# Side-chain substitutions in a minibinder against SUMO

The target was small ubiquitin-related modifier (SUMO).

Target sequence: MSDEKKVGETEHINLKVLGQDNAVVQFKIKKHTPLRKLMNAYCDRAGLSMQVVRFRFDGQPINENDTPTSLEMEEGDTIEVYQQQTGGGSIIVAFY

Starting binder sequence: SKEELKVLVRDNLQIGLDNALANGGSIKEDAKFQFKFAFMDAPESYRPVYDETMAFIDSLDENITEEEYRAKMDDFLPKLYALIDSLPQ

Predicted complex (target, then binder):
């Protein structure tokens, strides 16, 4: 039997998280896992509060229930972390 | 599958090293962090793999160097793969 079926369709992808200090932290995550879990893990590692930072992919805010699949992320994609200056939640635009 | 599990363990032990080197962190602490993150939703059937790998990480010197870590990984992984191969189903 040919077992070639899943190498190109792995259930995990590698993502990078880029902080404003230019530090890059790599994560390997399942494509259907809520990104909240990655964001919580990043904040725990970096000593940050989820309340003072926001995460973006392609300039768009990442919501806590988004997944790599729902955002159409690909292998090696980068998530960007920004400090929130106003605390306005989802109304914060990228220039913050 | 068993092959995907072997890759998951190997890759996350490597990611832990890579993150520590890139950010000037502790190799032991980043390996532990990364491996726990990788297994946070793992099924109970993977418990022997989790326990064995955590024991490996916990056994490392706090000041382990990159070269020492790579050597210890090279020794550990074949033993873990044999454990994975021995799992039911």
């Amino acid at each position: 039997m040919s077992d070639e079926k899943k190498v190109g369709e792995t259930e995990h992808i590698n993502l990078k998280v880029l902080g404003q200090d230019n530090a890059v932290v790599q994560f390997k995550i399942k494509k259907h896992t809520p990104l909240r879990k990655l964001m919580n893990a990043y904040c725990d590692r970096a000593g940050l509060s989820m309340q003072v930072v926001r995460f973006r992919f392609d300039g768009q805010p990442i919501n806590e229930n988004d997944t790599p699949t729902s955002l159409e992320m690909e292998e090696g994609d980068t998530i960007e972390v920004y400090q929130q200056q106003t605390g306005g939640g989802s109304i914060i635009v990228a220039f913050y | 599958s068993k092959e995907e599990l072997k890759v998951l363990v190997r890759d996350n032990l490597q990611i832990g090293l890579d993150n520590a080197l890139a950010n000037g962190g502790s190799i032991k602490e980043d390996a532990k962090f990364q491996f726990k993150f990788a297994f946070m939703d793992a099924p109970e059937s993977y418990r022997p793999v989790y326990d064995e790998t955590m024991a490996f990480i916990d056994s490392l010197d706090e000041n382990i160097t990159e070269e020492e870590y790579r050597a210890k990984m090279d020794d550990f992984l074949p033993k873990l793969y044999a454990l994975i191969d021995s799992l039911p189903q």

All structures and outcomes described here were predicted by computation, and none was checked in the laboratory.

## 1. E29->R + F33->I

The pair E29->R + F33->I gave a better predicted binder than the starting design and became the parent. In the binder's second helix, E29 had made no steady contact, whereas R29 hydrogen-bonded to the backbone of target R45 despite their like charges. Binder F33 had rested against target F27, A41 and R45, and the smaller I33 kept only R45. Binder Q34 also gained a hydrogen bond to the backbone of target Q26. Neither substitution could be credited alone.

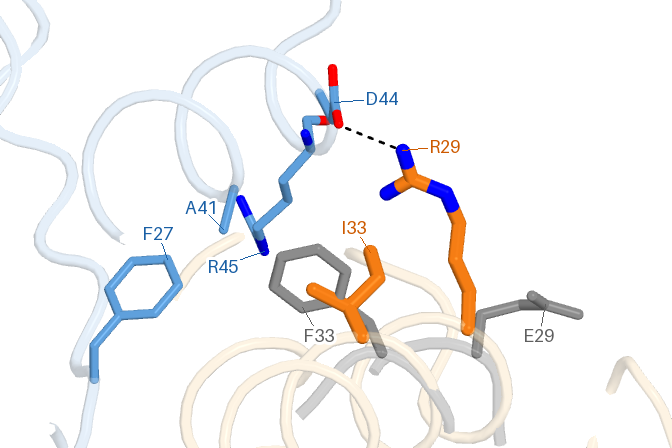
E29->R + F33->I, with old side chains in gray, new ones in orange, and target F27, A41, D44 and R45 in blue. Here and below, any dashes link polar atoms that lie close in one sampled model; some don't hold up in repeat predictions, and the text doesn't count them.

## 2. L8->K + R29->Q

With L8->K + R29->Q, the design was a far poorer predicted binder than the parent. Binder L8, in the first helix, had lain against target H12 and K28, and binder R29 had bonded to the backbone of target R45. The variant could not be placed reliably on the target. A lysine facing target K28 may have been repelled, although the two substitutions were not separated.

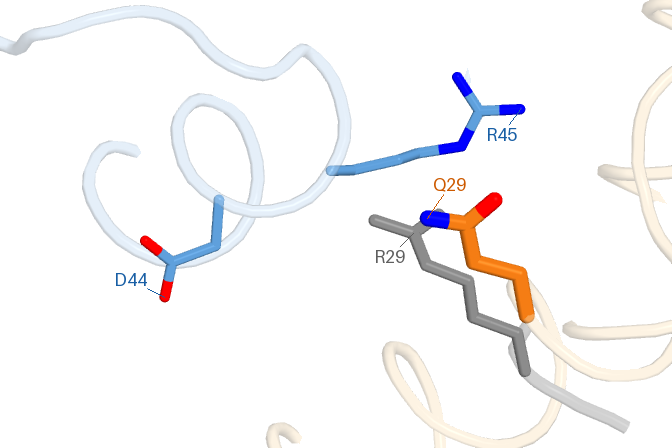
R29->Q beside target D44 and R45.

## 3. G25->S

G25->S made a poorer predicted binder, so the parent was kept. This binder loop glycine had no steady contact, while serine formed a hydrogen bond to target R45. Meanwhile, binder Q34 lost its bond to the backbone of target Q26. The loop may have missed glycine's flexibility, but the contacts did not settle the cause.

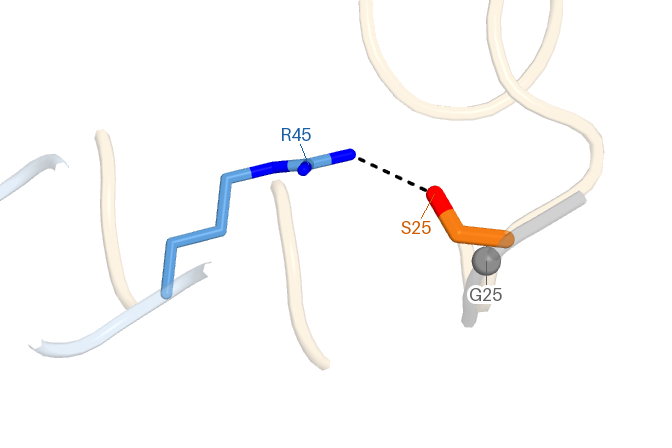
G25->S beside target R45.

## 4. F35->I

F35->I produced a far better predicted binder and was carried forward. Neither residue at this position in the binder's second helix made steady contact with the target. Elsewhere, binder L8 lost its packing against target K28, and binder Q34 its bond to the backbone of target Q26. These contacts did not explain the gain, which may have come from how the binder's own helices fitted together.

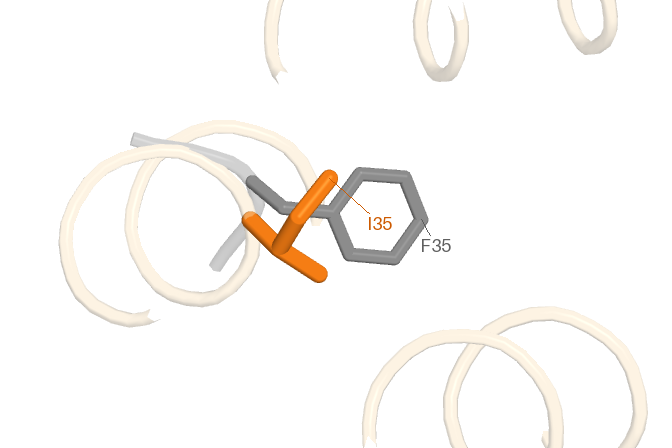
F35->I, with no target residue near enough to be drawn.

## 5. N19->S

The N19->S design was a far poorer predicted binder and was dropped. From the binder's first helix, N19 had packed against V25 and Q26 in a target strand and hydrogen-bonded to the backbone of that Q26. With serine, no dependable bound arrangement emerged. Serine is also polar, but was probably too short to reach the strand in the same way.

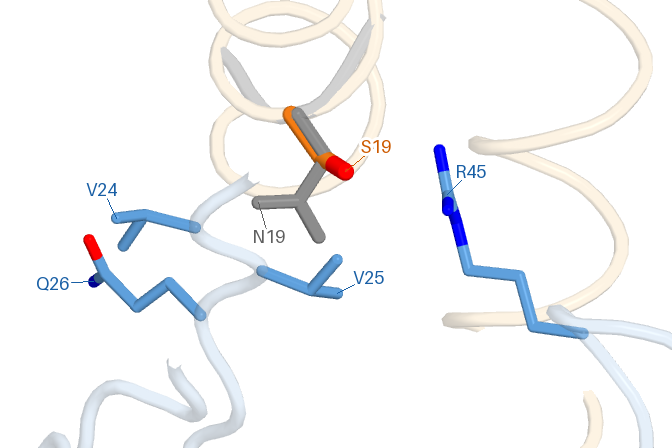
N19->S, overlaid on the parent's pose, with target V24, V25, Q26 and R45.

## 6. I33->W

A far poorer predicted binder resulted from I33->W, and the parent kept its isoleucine. Both side chains lay against target R45, but with tryptophan present, binder R29 lost its backbone hydrogen bond and its closeness to that arginine. Binder Q34 regained its bond to the backbone of target Q26. The large indole ring may have crowded the binder residues gathered around target R45.

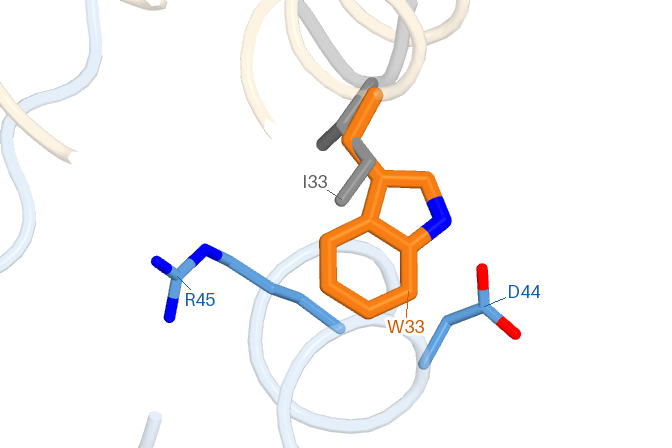
I33->W near target D44 and R45.

## 7. I15->M

I15->M left the design a far poorer predicted binder than its parent. Binder I15, in the first helix, had sat against target Q26 and K28. Methionine kept both and also reached target N14 and F27, so wider contact did not mean a better fit. One possible reason is that a flexible methionine gives up more freedom on binding than a compact, branched isoleucine.

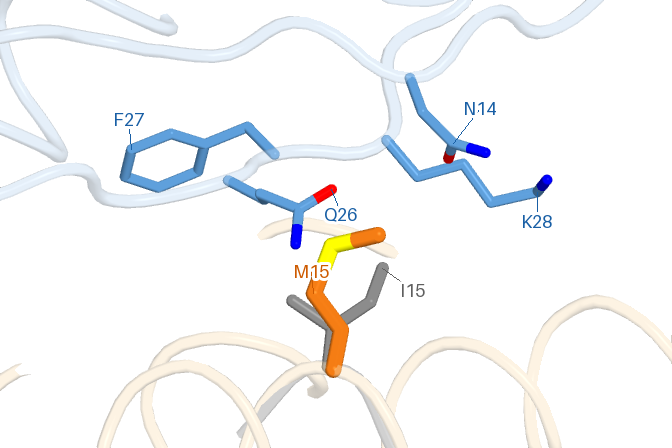
I15->M with target N14, Q26, F27 and K28.

## 8. D30->T + F37->W

Combining D30->T + F37->W gave a far poorer predicted binder. In the parent's second helix, D30 had formed a salt bridge with target R45, and F37 had nestled among target F27, I29, L38 and A41. The variant's position on the target was uncertain. Threonine removed a charge, and tryptophan may have been too large for that hydrophobic patch, so either could have been responsible.

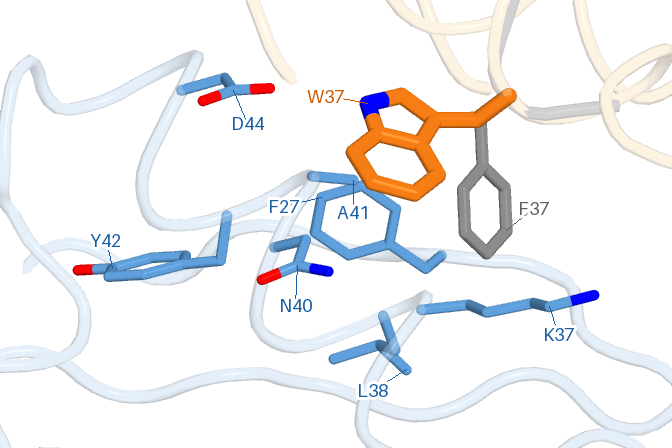
F37->W, overlaid on the parent's pose, with target residues including F27, K37, L38 and A41.

## 9. R29->Q + D30->N

R29->Q + D30->N yielded a far poorer predicted binder, and the parent stood. Both binder residues had engaged target R45, R29 through a backbone hydrogen bond and D30 through a salt bridge. No trustworthy complex was obtained with the two neutral amides. Since asparagine is close to aspartate in shape, the missing negative charge was a plausible cause, though it was not isolated.

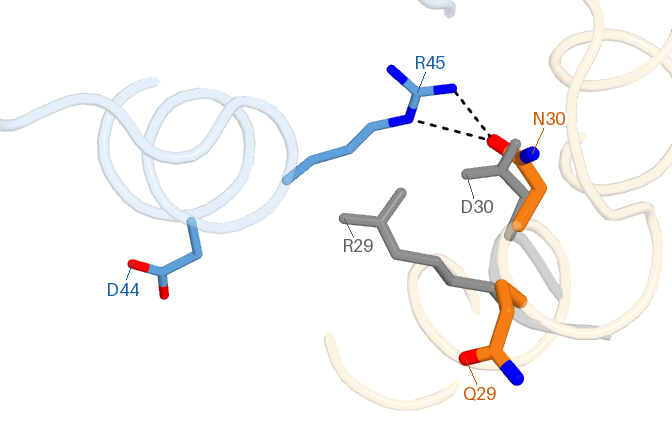
R29->Q + D30->N near target D44 and R45.

## 10. F37->D

After F37->D, the design was a far poorer predicted binder. The binder's phenyl ring had covered F27 and I29 on a target strand and L38 and A41 on the target helix. The aspartate variant had no well-defined placement. It probably lost that hydrophobic packing while bringing a charge to a surface with little to replace the water around it.

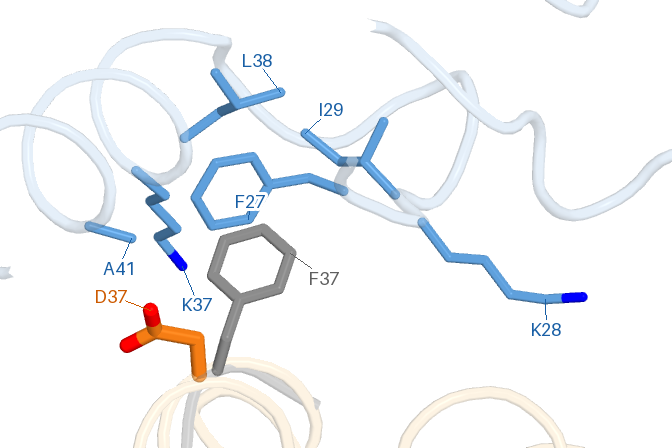
F37->D, overlaid on the parent's pose, with target F27, K28, I29, K37, L38 and A41.

## 11. N23->W + D30->Y

The design carrying N23->W + D30->Y was a far poorer predicted binder and was set aside. Binder N23 had hydrogen-bonded to the backbone of target V24, and binder D30 had paired with target R45. The new complex was too uncertain for its contacts to be read. Bulky aromatics presumably could not stand in for these small polar groups, but the share of each was unknown.

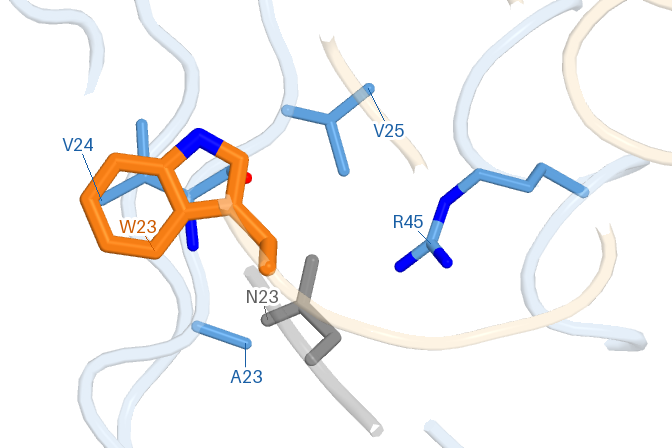
N23->W with target A23, V24, V25 and R45.

## 12. G25->S + Y46->E

Together, G25->S + Y46->E made a better predicted binder, which became the parent. Binder S25 added a hydrogen bond to target R45 that glycine had lacked, and binder L8 regained contact with target K28. Position 46, in the binder's third helix, had no steady target contact before or after. Serine alone had been unfavorable in design 3, which suggested an indirect benefit from E46. However, the parent had since acquired I35, so the comparison was not exact.

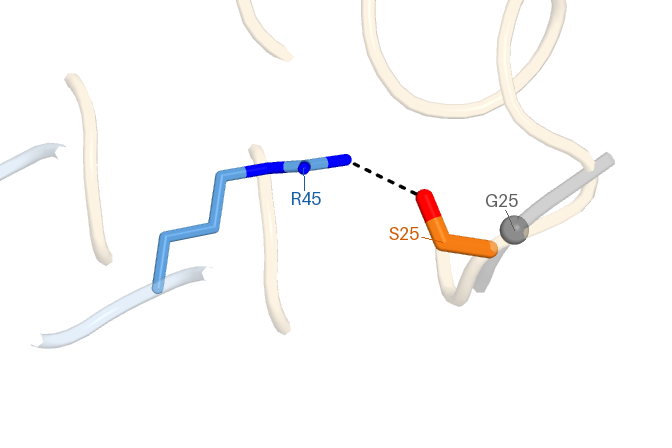
G25->S shown with target R45.

## 13. D11->I

D11->I turned the new parent into a far poorer predicted binder and was not kept. In the binder's first helix, D11 had both packed against target K28 and formed a salt bridge with it. Isoleucine kept the packing and reached target E4, but could not pair with the lysine's charge. Binder L8 also lost contact with target K28. The broken salt bridge seemed the likeliest cause.

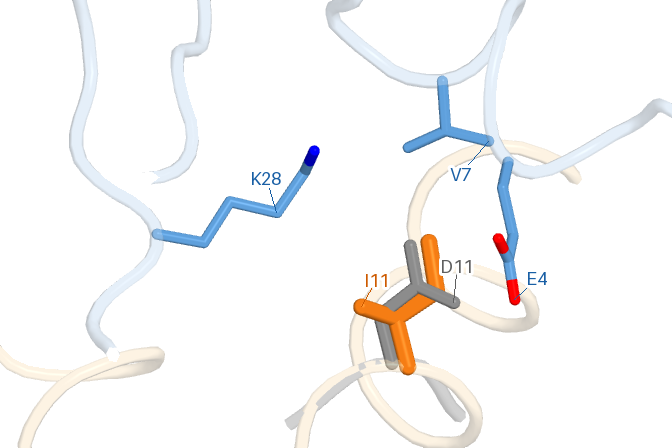
D11->I with target E4, V7 and K28.

## 14. I15->V + S25->D

A far poorer predicted binder came from I15->V + S25->D. Binder V15, one carbon smaller than isoleucine, still touched target Q26 but no longer K28. In the binder loop, D25 replaced serine's hydrogen bond to target R45 with a salt bridge. Either that new pairing failed to offset the lost packing, or aspartate carried a cost of its own.

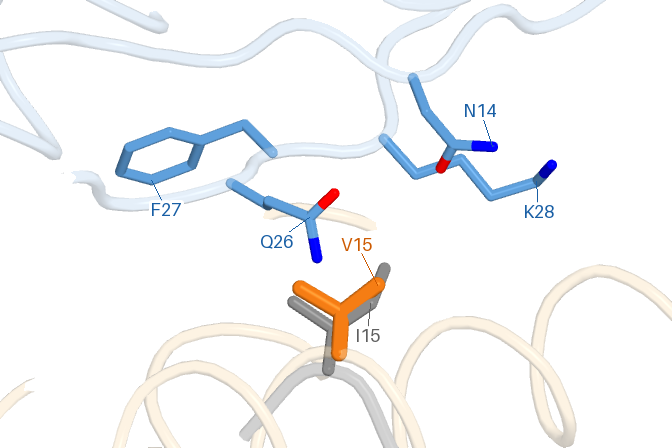
I15->V with target N14, Q26, F27 and K28.

## 15. I15->L + N19->S

With I15->L + N19->S, the result was a far poorer predicted binder. Binder L15 kept target Q26 but lost K28, while binder S19 gave up the backbone bond to target Q26 and only grazed target V24, V25 and R45. Binder E4 moved away from target E11, and binder L8 from target H12 and K28, suggesting that the first helix had shifted. New contacts from binder Q34 to the target Q26 backbone and from binder F37 to target K37 did not compensate.

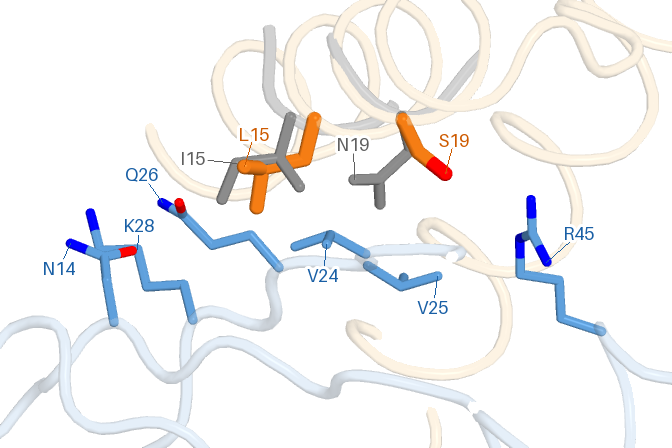
I15->L + N19->S with target N14, V24, V25, Q26, K28 and R45.

## 16. E3->Y + N23->E

E3->Y + N23->E gave a poorer predicted binder, leaving the parent unchanged. Binder position 3 had no steady target contact with either residue. Binder E23 lay against target A23 and formed a salt bridge with target R45, but lost asparagine's bond to the backbone of target V24. That bond may have been worth more than another charge pair, although an indirect effect of binder Y3 remained possible.

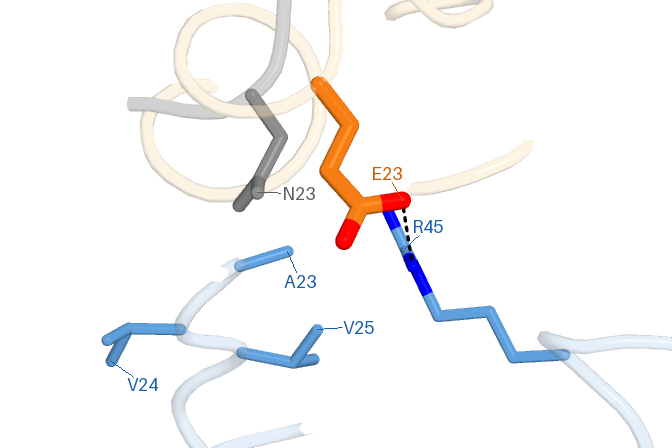
N23->E with target A23, V24, V25 and R45.

## 17. D41->A

The single substitution D41->A made a far poorer predicted binder. From the loop after the binder's second helix, D41 had formed a salt bridge with K37 on the target helix. The short, uncharged alanine scarcely reached that lysine, which suggested that the charge pair was an important part of the interface.

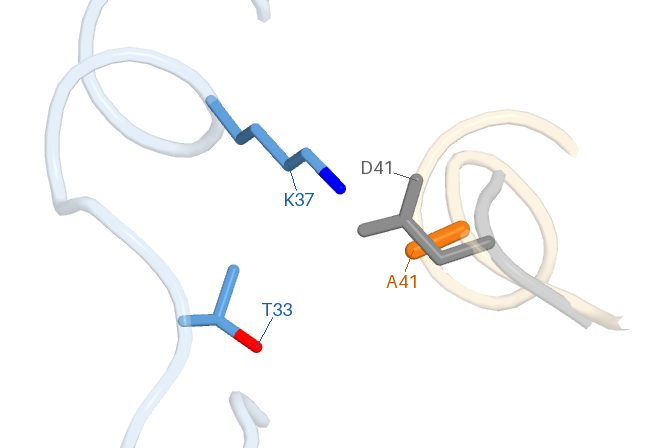
D41->A near target T33 and K37.

## 18. R29->M

R29->M was about as good a predicted binder as the parent, which was retained. Binder M29 packed against target R45, giving up the backbone hydrogen bond but also removing a nearby like charge. Binder N23, I33 and Q34 gained packing against target A23, D44 and F27, respectively. Binder L8 lost target H12 and K28, and binder D11 lost its packing against K28 while keeping the salt bridge. The gains and losses apparently cancelled.

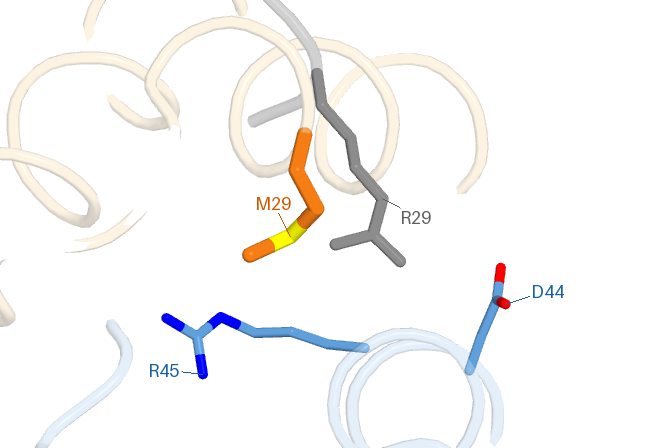
R29->M near target D44 and R45.

## The final design and what the predictions favor

Design 12 was the best overall and a far better predicted binder than the start, with a confidently modelled interface. It carried G25->S + E29->R + F33->I + F35->I + Y46->E.

Final binder sequence: SKEELKVLVRDNLQIGLDNALANGSSIKRDAKIQIKFAFMDAPESERPVYDETMAFIDSLDENITEEEYRAKMDDFLPKLYALIDSLPQ

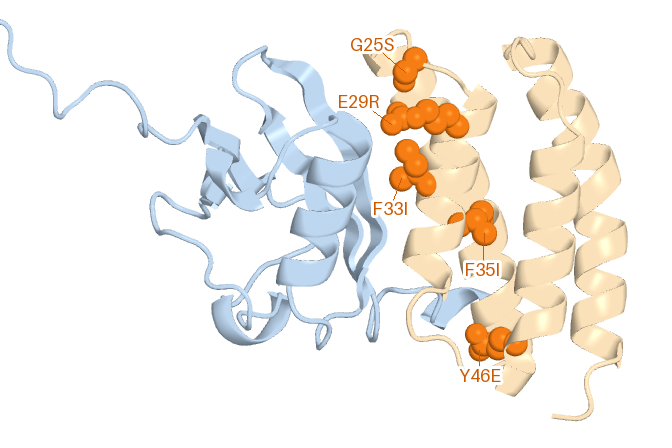
The final complex, with the target in pale blue, the binder in pale orange and side chains that differ from the start as orange spheres.

Along the target strand from V24 to K28, the predictions favored isoleucine at binder position 15 and asparagines at 19 and 23 that reached the target backbone. On the hydrophobic patch formed by target F27, I29, L38 and A41, they favored phenylalanine at binder position 37. Around these contacts, they favored acids facing the target's basic residues: binder D11, D30 and D41 opposite target K28, R45 and K37, respectively. The evidence for binder L8, N23 and D30 was less direct, because each was changed only alongside another residue.

Near target R45, binder position 29 accepted arginine or methionine, and position 33 did much better with isoleucine than with tryptophan. Positions without target contact also mattered, as binder I35 showed. The predictions argued against removing the salt bridges, shortening binder N19, reshaping binder I15, placing a charge on the hydrophobic patch or adding bulky aromatics at the interface. Extra contacts alone were no assurance of a better predicted binder.